# Designing a minibinder against a nucleoside diphosphate kinase regulator

Our target is the nucleoside diphosphate kinase regulator from Noviherbaspirillum sp.

Target sequence: MKPEIIVTTTDIERLEALIDSMPPMAAGVELLEELQRAEVVEPDEVPPTVVTMDSTVRFRIGPGNQEFCRRLVYPREVTDSSTISVLSPVGSALLGLSVGSSIEWPGPTGERLVVQIVDVIHQPERTTSTED

Starting binder: SSAIEEFQEALRRLYIEAMIDVGGGDDDESPRKLARIQELSKRLREVIRQEPIDRRAFERVAREIIELFGSLASDPEMRRLYEEFREAFERVRQ

Modelled complex:
Amino acid sequence: MKPEIIVTTTDIERLEALIDSMPPMAAGVELLEELQRAEVVEPDEVPPTVVTMDSTVRFRIGPGNQEFCRRLVYPREVTDSSTISVLSPVGSALLGLSVGSSIEWPGPTGERLVVQIVDVIHQPERTTSTED
Amino acid sequence: SSAIEEFQEALRRLYIEAMIDVGGGDDDESPRKLARIQELSKRLREVIRQEPIDRRAFERVAREIIELFGSLASDPEMRRLYEEFREAFERVRQ
């Protein structure tokens, strides 16, 4: 059972538009289902520890404890190893989760792969909402 | 012992990278290949648990996994991990 996610009104509108603009695919269907049960908040209300679109996220994947730092982007914005698409298996799982949350998948060698969110480094909602 | 463990570690690292880097567009082929790799990996685990290991079965399943990863689009890091995976396979064969 996946934890409840938090999505801004801006992101949910754009994500739904993305999904509507492409052929039916399993990744899009699953993301839409998650969005339908998400807690939707205004951009100035989203906690700074939540992964939003265009956030830079530090996360760890065990059991090897490899760390990654990626900006969560729409598919057209994927460039290199500094970004991760919201439609990738890991990207879709990160969206809307908070620092300290984790998600598990079955791994190819029988061990569970645990993805843990370590930090949200550059959340766009935080950098644009206050200048005082 | 250590050759199979190195092979499994290389497989895990490559799979993790693929889950991050694959499926970033409207391409259905890459997610399908990852799902097939997961299925084949389950089969490979069953082979590895046998005593003695059926080496022909191991090689057949591992080669199919190698072909699937080889056909995925990749960046330089994924290609590096792919080559490490292939080298680990060859060490098990020896």
């Amino acid at each position: 059972m996946k934890p409840e996610i938090i999505v801004t009104t801006t992101d949910i509108e754009r994500l739904e538009a993305l999904i509507d603009s492409m052929p039916p695919m399993a990744a899009g269907v699953e993301l839409l289902e998650e969005l339908q049960r998400a807690e939707v908040v205004e951009p100035d209300e989203v906690p700074p520890t939540v992964v939003t679109m265009d956030s830079t996220v530090r996360f760890r994947i065990g059991p090897g404890n490899q760390e990654f730092c990626r900006r969560l982007v729409y598919p057209r914005e994927v460039t290199d190893s500094s970004t991760i698409s919201v439609l990738s298996p890991v990207g879709s799982a990160l969206l809307g989760l908070s620092v300290g949350s984790s998600i598990e998948w079955p791994g190819p060698t029988g061990e569970r792969l645990v993805v843990q969110i370590v930090d949200v480094i550059h959340q766009p909602e935080r950098t644009t909402s206050t200048e005082d | 012992s250590s050759a199979i463990e190195e092979f499994q570690e290389a497989l895990r690292r490559l799979y993790i990278e693929a889950m991050i880097d694959v499926g970033g567009g409207d391409d259905d082929e890459s997610p399908r290949k990852l799902a097939r790799i997961q299925e084949l990996s389950k089969r490979l685990r069953e082979v590895i648990r046998q005593e003695p290991i059926d080496r022909r079965a191991f090689e057949r399943v591992a080669r199919e996994i190698i072909e699937l990863f080889g056909s995925l689009a990749s960046d330089p890091e994924m290609r590096r991990l792919y080559e490490e995976f292939r080298e680990a396979f060859e060490r098990v064969r020896q």

Every structure and effect we discuss comes from a structural model, so treat each as a likely but untested prediction.

## 1. Gln38Phe

We begin in the binder's second helix, where Gln38 only grazes the target's Pro106, Gly107 and Pro108. We make it phenylalanine.

Predicted affinity increases. The ring packs against that whole stretch, and the binder's Ser41 and Ile20 gain hydrogen bonds to the target. Prolines and glycine probably offer a better seat for a flat, nonpolar ring than for an amide. This candidate becomes our template.

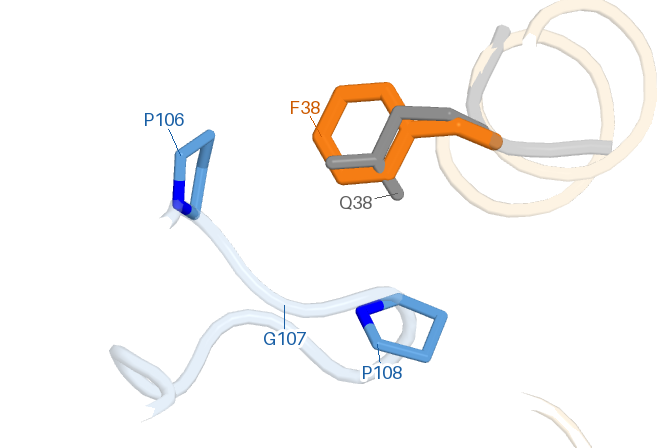
Gln38Phe beside the target's Pro106, Gly107 and Pro108, with the old side chain gray, the new one orange and target residues blue. The close-ups each come from a single predicted structure, whose polar contacts are dashed; only those that persist from model to model count as bonds in the text.

## 2. Met19Tyr + Asp28Glu

Met19, in the first helix, packs against the target's Pro89, Val90 and Trp105, with a backbone hydrogen bond to Val90. Asp28, in the second, touches the target's Met25.

Predicted affinity holds steady, so we keep the template. Tyrosine gives up Trp105 and the hydrogen bond, and the glutamate finds no lasting partner. New contacts with the target's Gln66 may compensate.

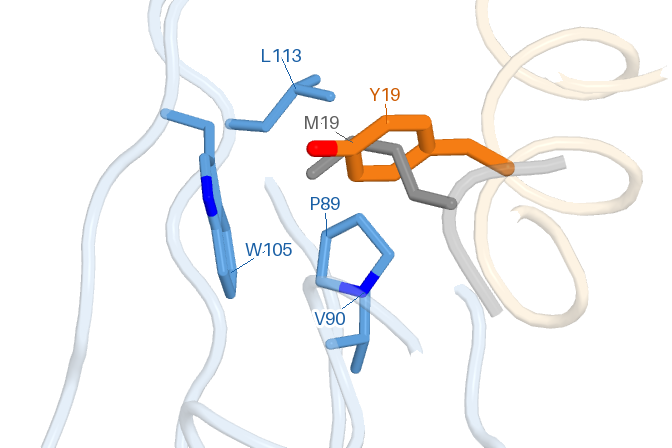
Met19Tyr with the target's Pro89, Val90, Trp105 and Leu113.

## 3. Arg12Glu

What happens if we reverse a charge? Arg12, in the first helix, lies against the target's Pro63 and Leu113 and hydrogen-bonds to the Pro63 backbone.

We see little change in predicted affinity, and the template stays. Glutamate keeps the packing and bonds to the target's Thr109, perhaps offsetting repulsion from the target's nearby Glu111.

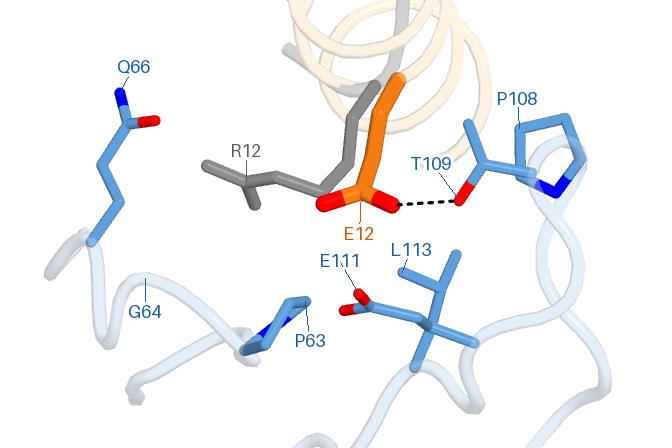
Arg12Glu near the target's Pro63, Thr109, Glu111 and Leu113.

## 4. Asp26Pro

Asp26 sits in the loop between the binder's first and second helices, just brushing the target's Pro23 and Met25.

With proline, predicted affinity is about the same. It reaches the target's Met22, but the binder's Asp28 leaves the target's Met25 and Ile20 loses its backbone bond to the target's Ser88. We leave it behind.

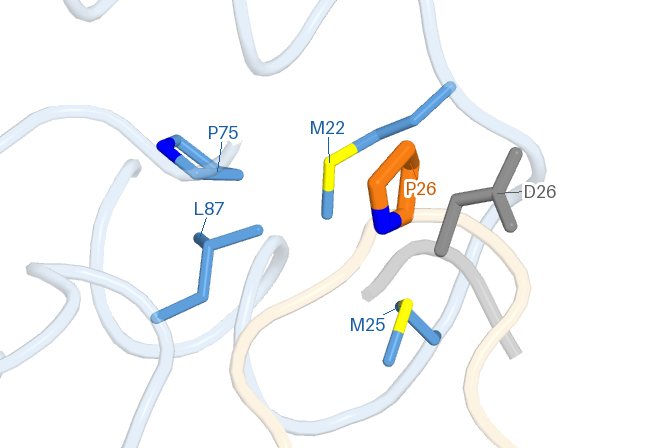
Asp26Pro with the target's Met22, Met25, Pro75 and Leu87.

## 5. Tyr15Gln

Back in the first helix, Tyr15 rests on the target's Pro108 and Leu113.

Predicted affinity decreases sharply. Glutamine keeps only Pro108, and the binder's Phe38 slips off the target's Pro106 and Gly107. The tyrosine ring probably both covers a nonpolar surface and helps hold its neighbors in place.

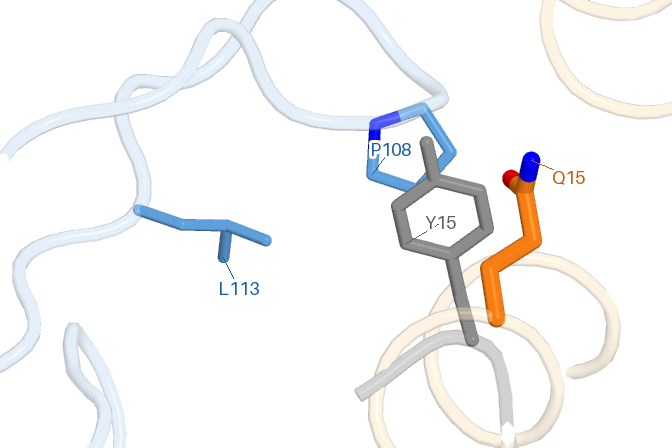
Tyr15Gln against the target's Pro108 and Leu113.

## 6. Ile20Phe

Ile20, at the end of the first helix, nestles among the target's Phe59, Ile61, Phe68, Ile84 and Val90. We put in a larger nonpolar side chain.

This decreases predicted affinity. The ring reaches the same residues, plus the target's Arg70, but the binder's Asp21 loses its salt bridge to Arg70, and Met19 its backbone bond to Val90. The pocket seems to admit the ring only by displacing its neighbors.

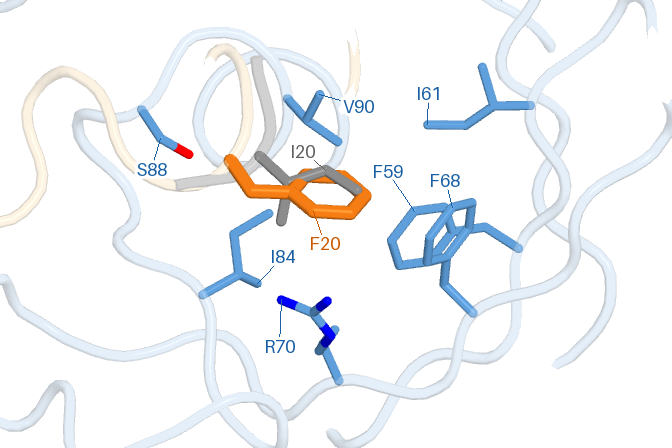
Ile20Phe among the target's Phe59, Ile61, Phe68, Arg70, Ile84 and Val90.

## 7. Ser41Asp

Ser41, in the second helix, touches the target's Pro108 and hydrogen-bonds to its backbone.

The result is a large decrease in predicted affinity. Aspartate still touches Pro108 but bonds to the target's Thr109 backbone instead. A serine hydroxyl can donate a hydrogen bond to a carbonyl, which a carboxylate cannot, and confining a charge here is probably costly too.

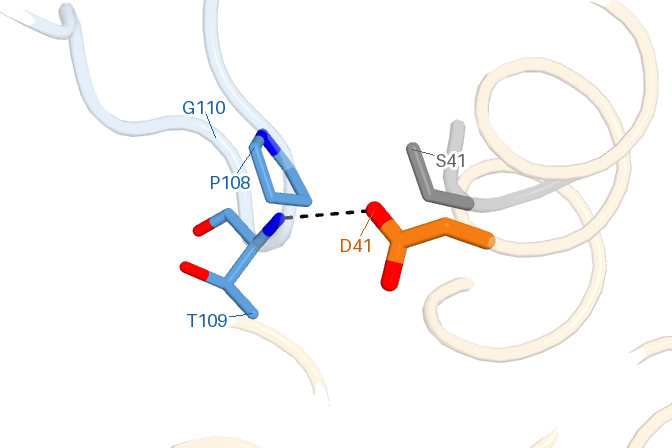
Ser41Asp beside the target's Pro108, Thr109 and Gly110.

## 8. Asp27Lys + Val47Ile

Asp27, in the loop, skims the target's Met25. Val47, in the second helix, has no lasting contact with the target.

Predicted affinity hardly moves. Neither new side chain engages the target, which likely explains it, and we carry neither forward.

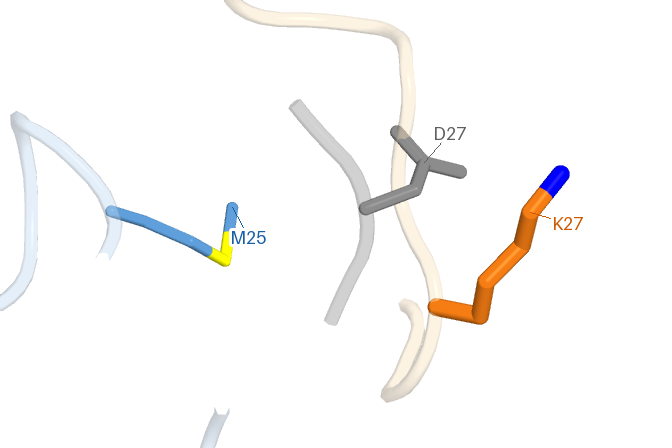
Asp27Lys near the target's Met25.

## 9. Asp28Ser

Now we shorten Asp28, which leans on the target's Met25.

Again, predicted affinity is essentially unchanged, and so is our template. Serine lets go of Met25, suggesting that the aspartate's contact is worth little.

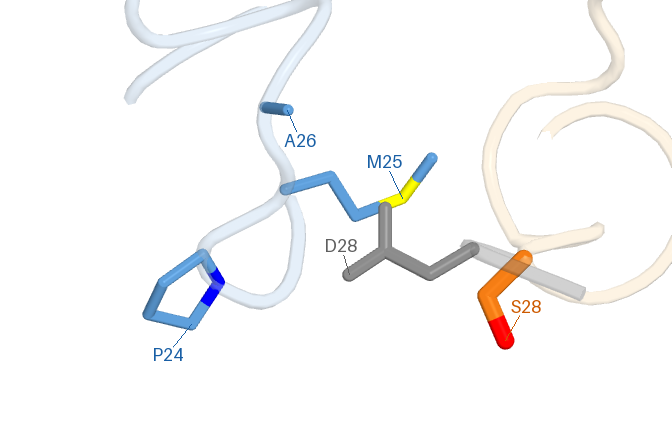
Asp28Ser by the target's Pro24, Met25 and Ala26.

## 10. Ile20Lys + Phe38Tyr

Here we change Ile20, in its nonpolar pocket, together with Phe38, which covers the target's Pro106 through Pro108.

Predicted affinity decreases steeply. Tyrosine preserves the ring's contacts, while lysine loses the target's Ile84 and brings a positive charge close to the target's Arg70. Lysine is the likelier cause, though this candidate cannot separate the mutations.

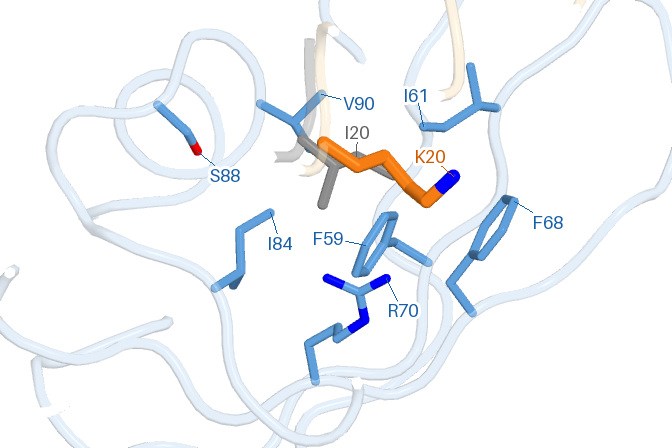
Ile20Lys among the target's Phe59, Ile61, Phe68, Arg70, Ile84 and Val90.

## 11. Arg12Phe

We return to Arg12, with its packing on the target's Pro63 and Leu113 and its bond to the Pro63 backbone.

Phenylalanine brings a decrease in predicted affinity. The packing survives, but the ring makes no hydrogen bond, and the binder's Gln8, Leu11 and Ser41 lose interactions with the target's Pro108 and Thr109. Since glutamate is tolerated, this position may need a flexible, polar side chain more than a particular charge.

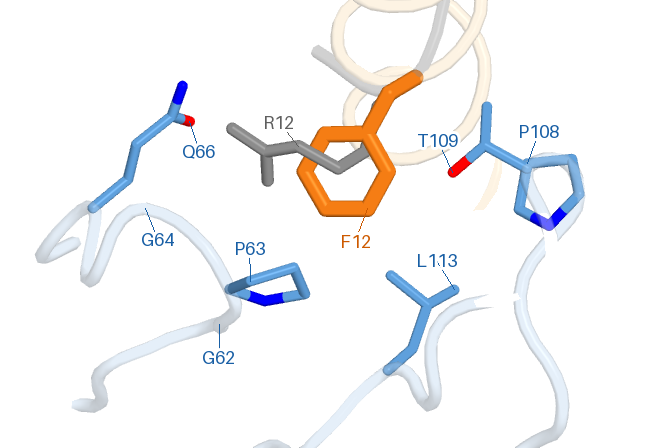
Arg12Phe near the target's Pro63, Pro108, Thr109 and Leu113.

## 12. Gln8Glu + Asp27Gly

Gln8, early in the first helix, touches the target's Thr109, while Asp27 has only a glancing contact with the target's Met25.

The pair leaves predicted affinity about level, and we keep neither. Glutamate retains Thr109, and glycine makes no steady contact. The binder's Val22 and Gly23 gain interactions as Met19 and Ile20 lose some, which may even out.

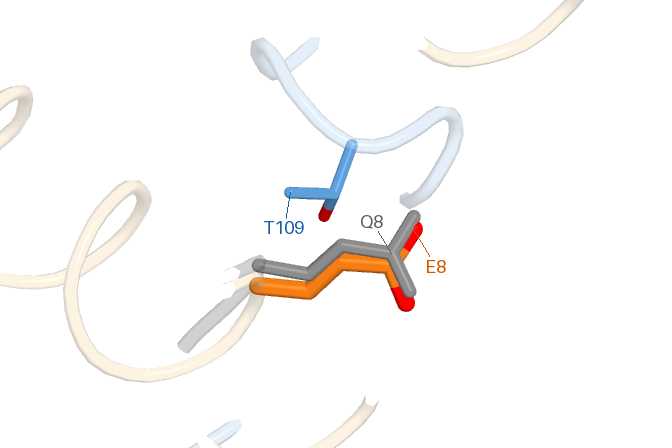
Gln8Glu beside the target's Thr109.

## 13. Asp28Glu

This time we lengthen Asp28, the neighbor of the target's Met25, on its own.

There is no real change in predicted affinity. Glutamate keeps both the charge and the Met25 contact, so it appears interchangeable with aspartate. The template stands.

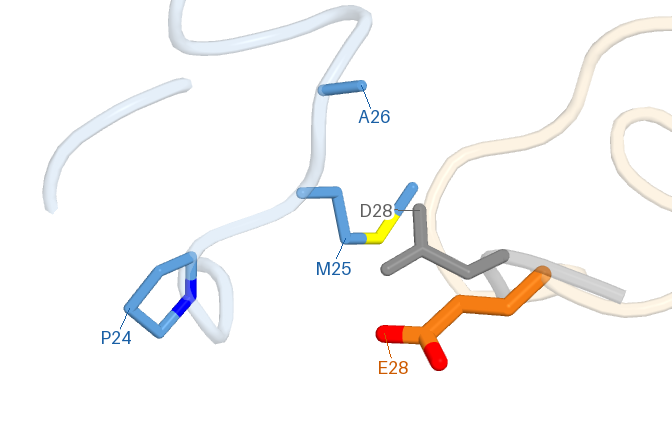
Asp28Glu by the target's Pro24, Met25 and Ala26.

## 14. Asp26Ser + Ser41Leu

Asp26 lies at the fringe of the target's Pro23 and Met25, and Ser41 bonds to the target's Pro108 backbone.

Together, these mutations decrease predicted affinity. The new serine makes no steady contact. Leucine touches Pro108 without the hydrogen bond, and the binder's Phe38 comes off the target's Gly107 and Pro108. We can suspect crowding by leucine, although it is not tested alone.

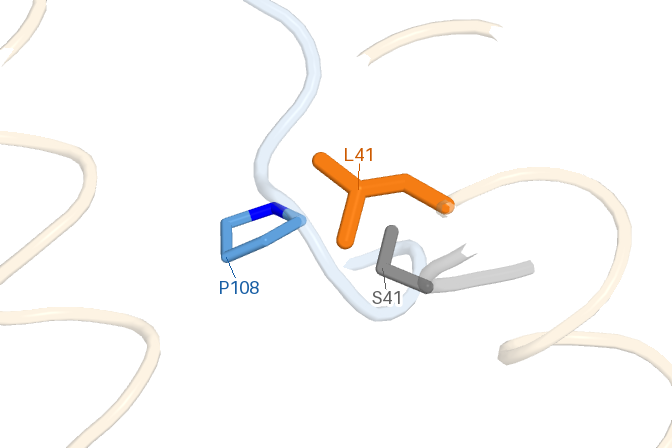
Ser41Leu against the target's Pro108.

## 15. Glu17Arg + Asp26Ser

Glu17, in the first helix, forms a salt bridge with the target's Arg70. We reverse its charge and again replace the lightly engaged Asp26.

Predicted affinity stays roughly where it is, so we keep the template. Serine again has no partner, and the new arginine sits near the like-charged Arg70. The contacts don't explain this tolerance, though exposed salt bridges often contribute little.

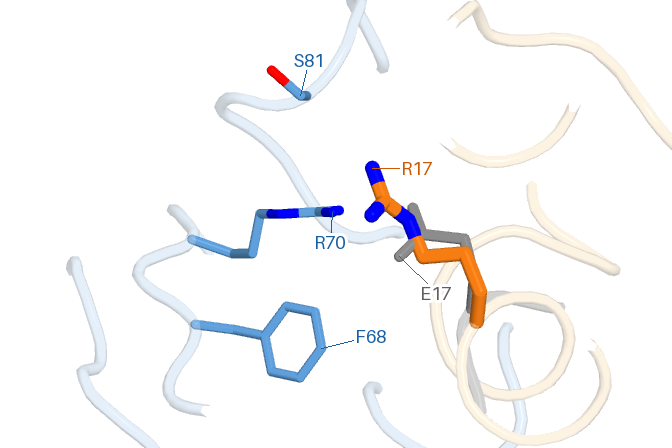
Glu17Arg near the target's Phe68, Arg70 and Ser81.

## 16. Ile20Asp

Next comes a negative charge in place of Ile20, whose nonpolar pocket is bordered by the target's Arg70.

Predicted affinity decreases. Aspartate does form a salt bridge with Arg70, but of the pocket residues it keeps only Phe68, and the binder's Met19 loosens too. The ion pair apparently cannot repay the lost packing.

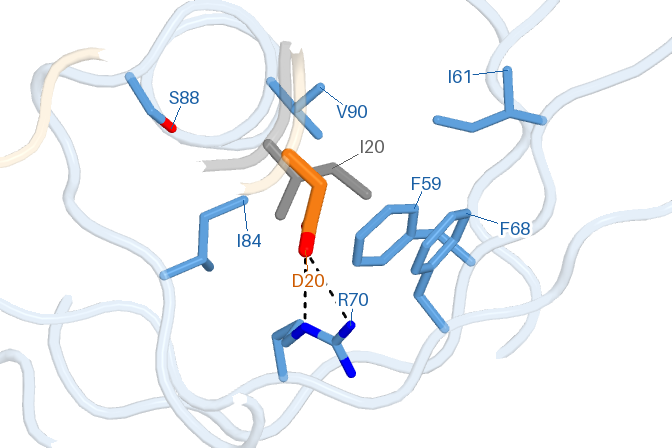
Ile20Asp with the target's Phe59, Ile61, Phe68, Arg70, Ile84 and Val90.

## 17. Asp26Phe

We try a ring at Asp26, which scarcely reaches the target's Pro23 and Met25.

Predicted affinity is much as before. Phenylalanine packs against the target's Leu18 and Met22, but perhaps a flexible loop holds it too loosely to profit. We pass over it.

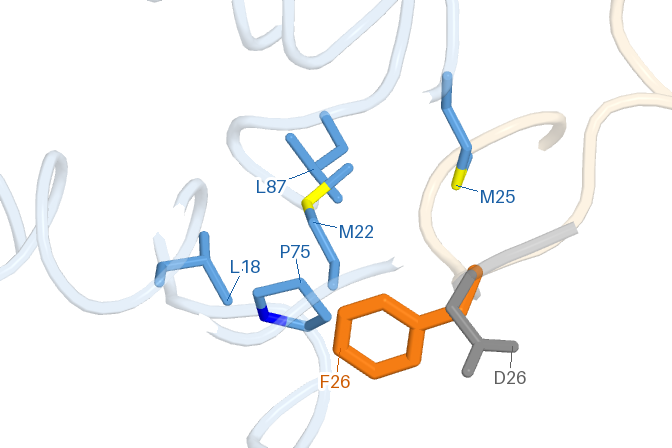
Asp26Phe near the target's Leu18, Met22 and Met25.

## 18. Asp26Lys

Staying with Asp26 and its faint contacts with the target's Pro23 and Met25, we switch the charge.

This makes little difference to predicted affinity, and the template remains. Lysine merely brushes the target's Pro75 and Val78, consistent with a position that contributes little.

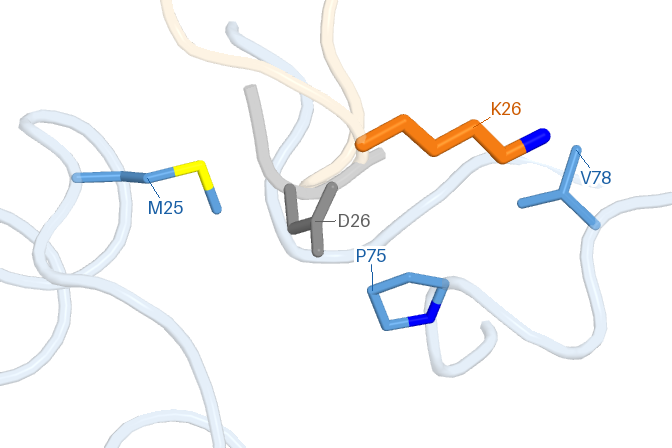
Asp26Lys with the target's Met25, Pro75 and Val78.

## 19. Gly24Arg + Pro31Phe

Gly24, in the loop, is just within reach of the target's Pro75 and Ser85. Pro31, early in the second helix, has no steady target contact.

We get an increase in predicted affinity, and this candidate becomes the template. Arginine lies against the target's Val78, and phenylalanine against the target's Met25, Ala27 and Leu87. The binder's Val22 and Gly23 also engage, while Ile20 loses its bond to the target's Ser88. Covering more nonpolar surface is a plausible reason, but we cannot credit either mutation alone.

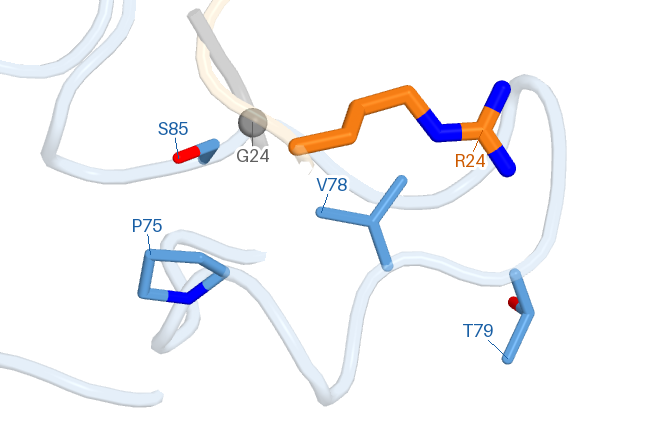
Gly24Arg beside the target's Pro75, Val78, Thr79 and Ser85.

## What this target wants

Our best design carries Gly24Arg + Pro31Phe + Gln38Phe, with a confidently modelled interface and higher predicted affinity than the starting binder.

Final binder: SSAIEEFQEALRRLYIEAMIDVGRGDDDESFRKLARIFELSKRLREVIRQEPIDRRAFERVAREIIELFGSLASDPEMRRLYEEFREAFERVRQ

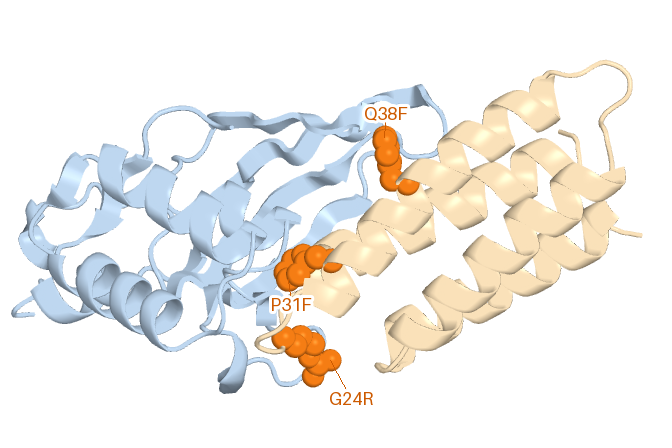
The final complex, with the target pale blue, the binder pale orange and the mutated side chains as orange spheres.

The predictions favor a nonpolar core. The binder's Ile20 suits the pocket around the target's Phe59, Ile61, Phe68, Ile84 and Val90, with the binder's Ile16 and Met19 packing alongside. Around the target's Pro108, they favor aromatic rings at binder positions 15 and 38 and a small hydrogen-bond donor at 41. Position 12 appears to suit a flexible, polar residue of either charge.

At the edge, they favor Arg24 and Phe31 together in the binder, reaching the target's Val78 and the patch around its Met25 and Leu87. Binder positions 26 to 28 seem forgiving.

What should we avoid? The predictions argue against a charge or a larger ring at binder position 20, trading the ring at 15 for an amide, a rigid ring at 12, and a charge or, less certainly, extra bulk at 41.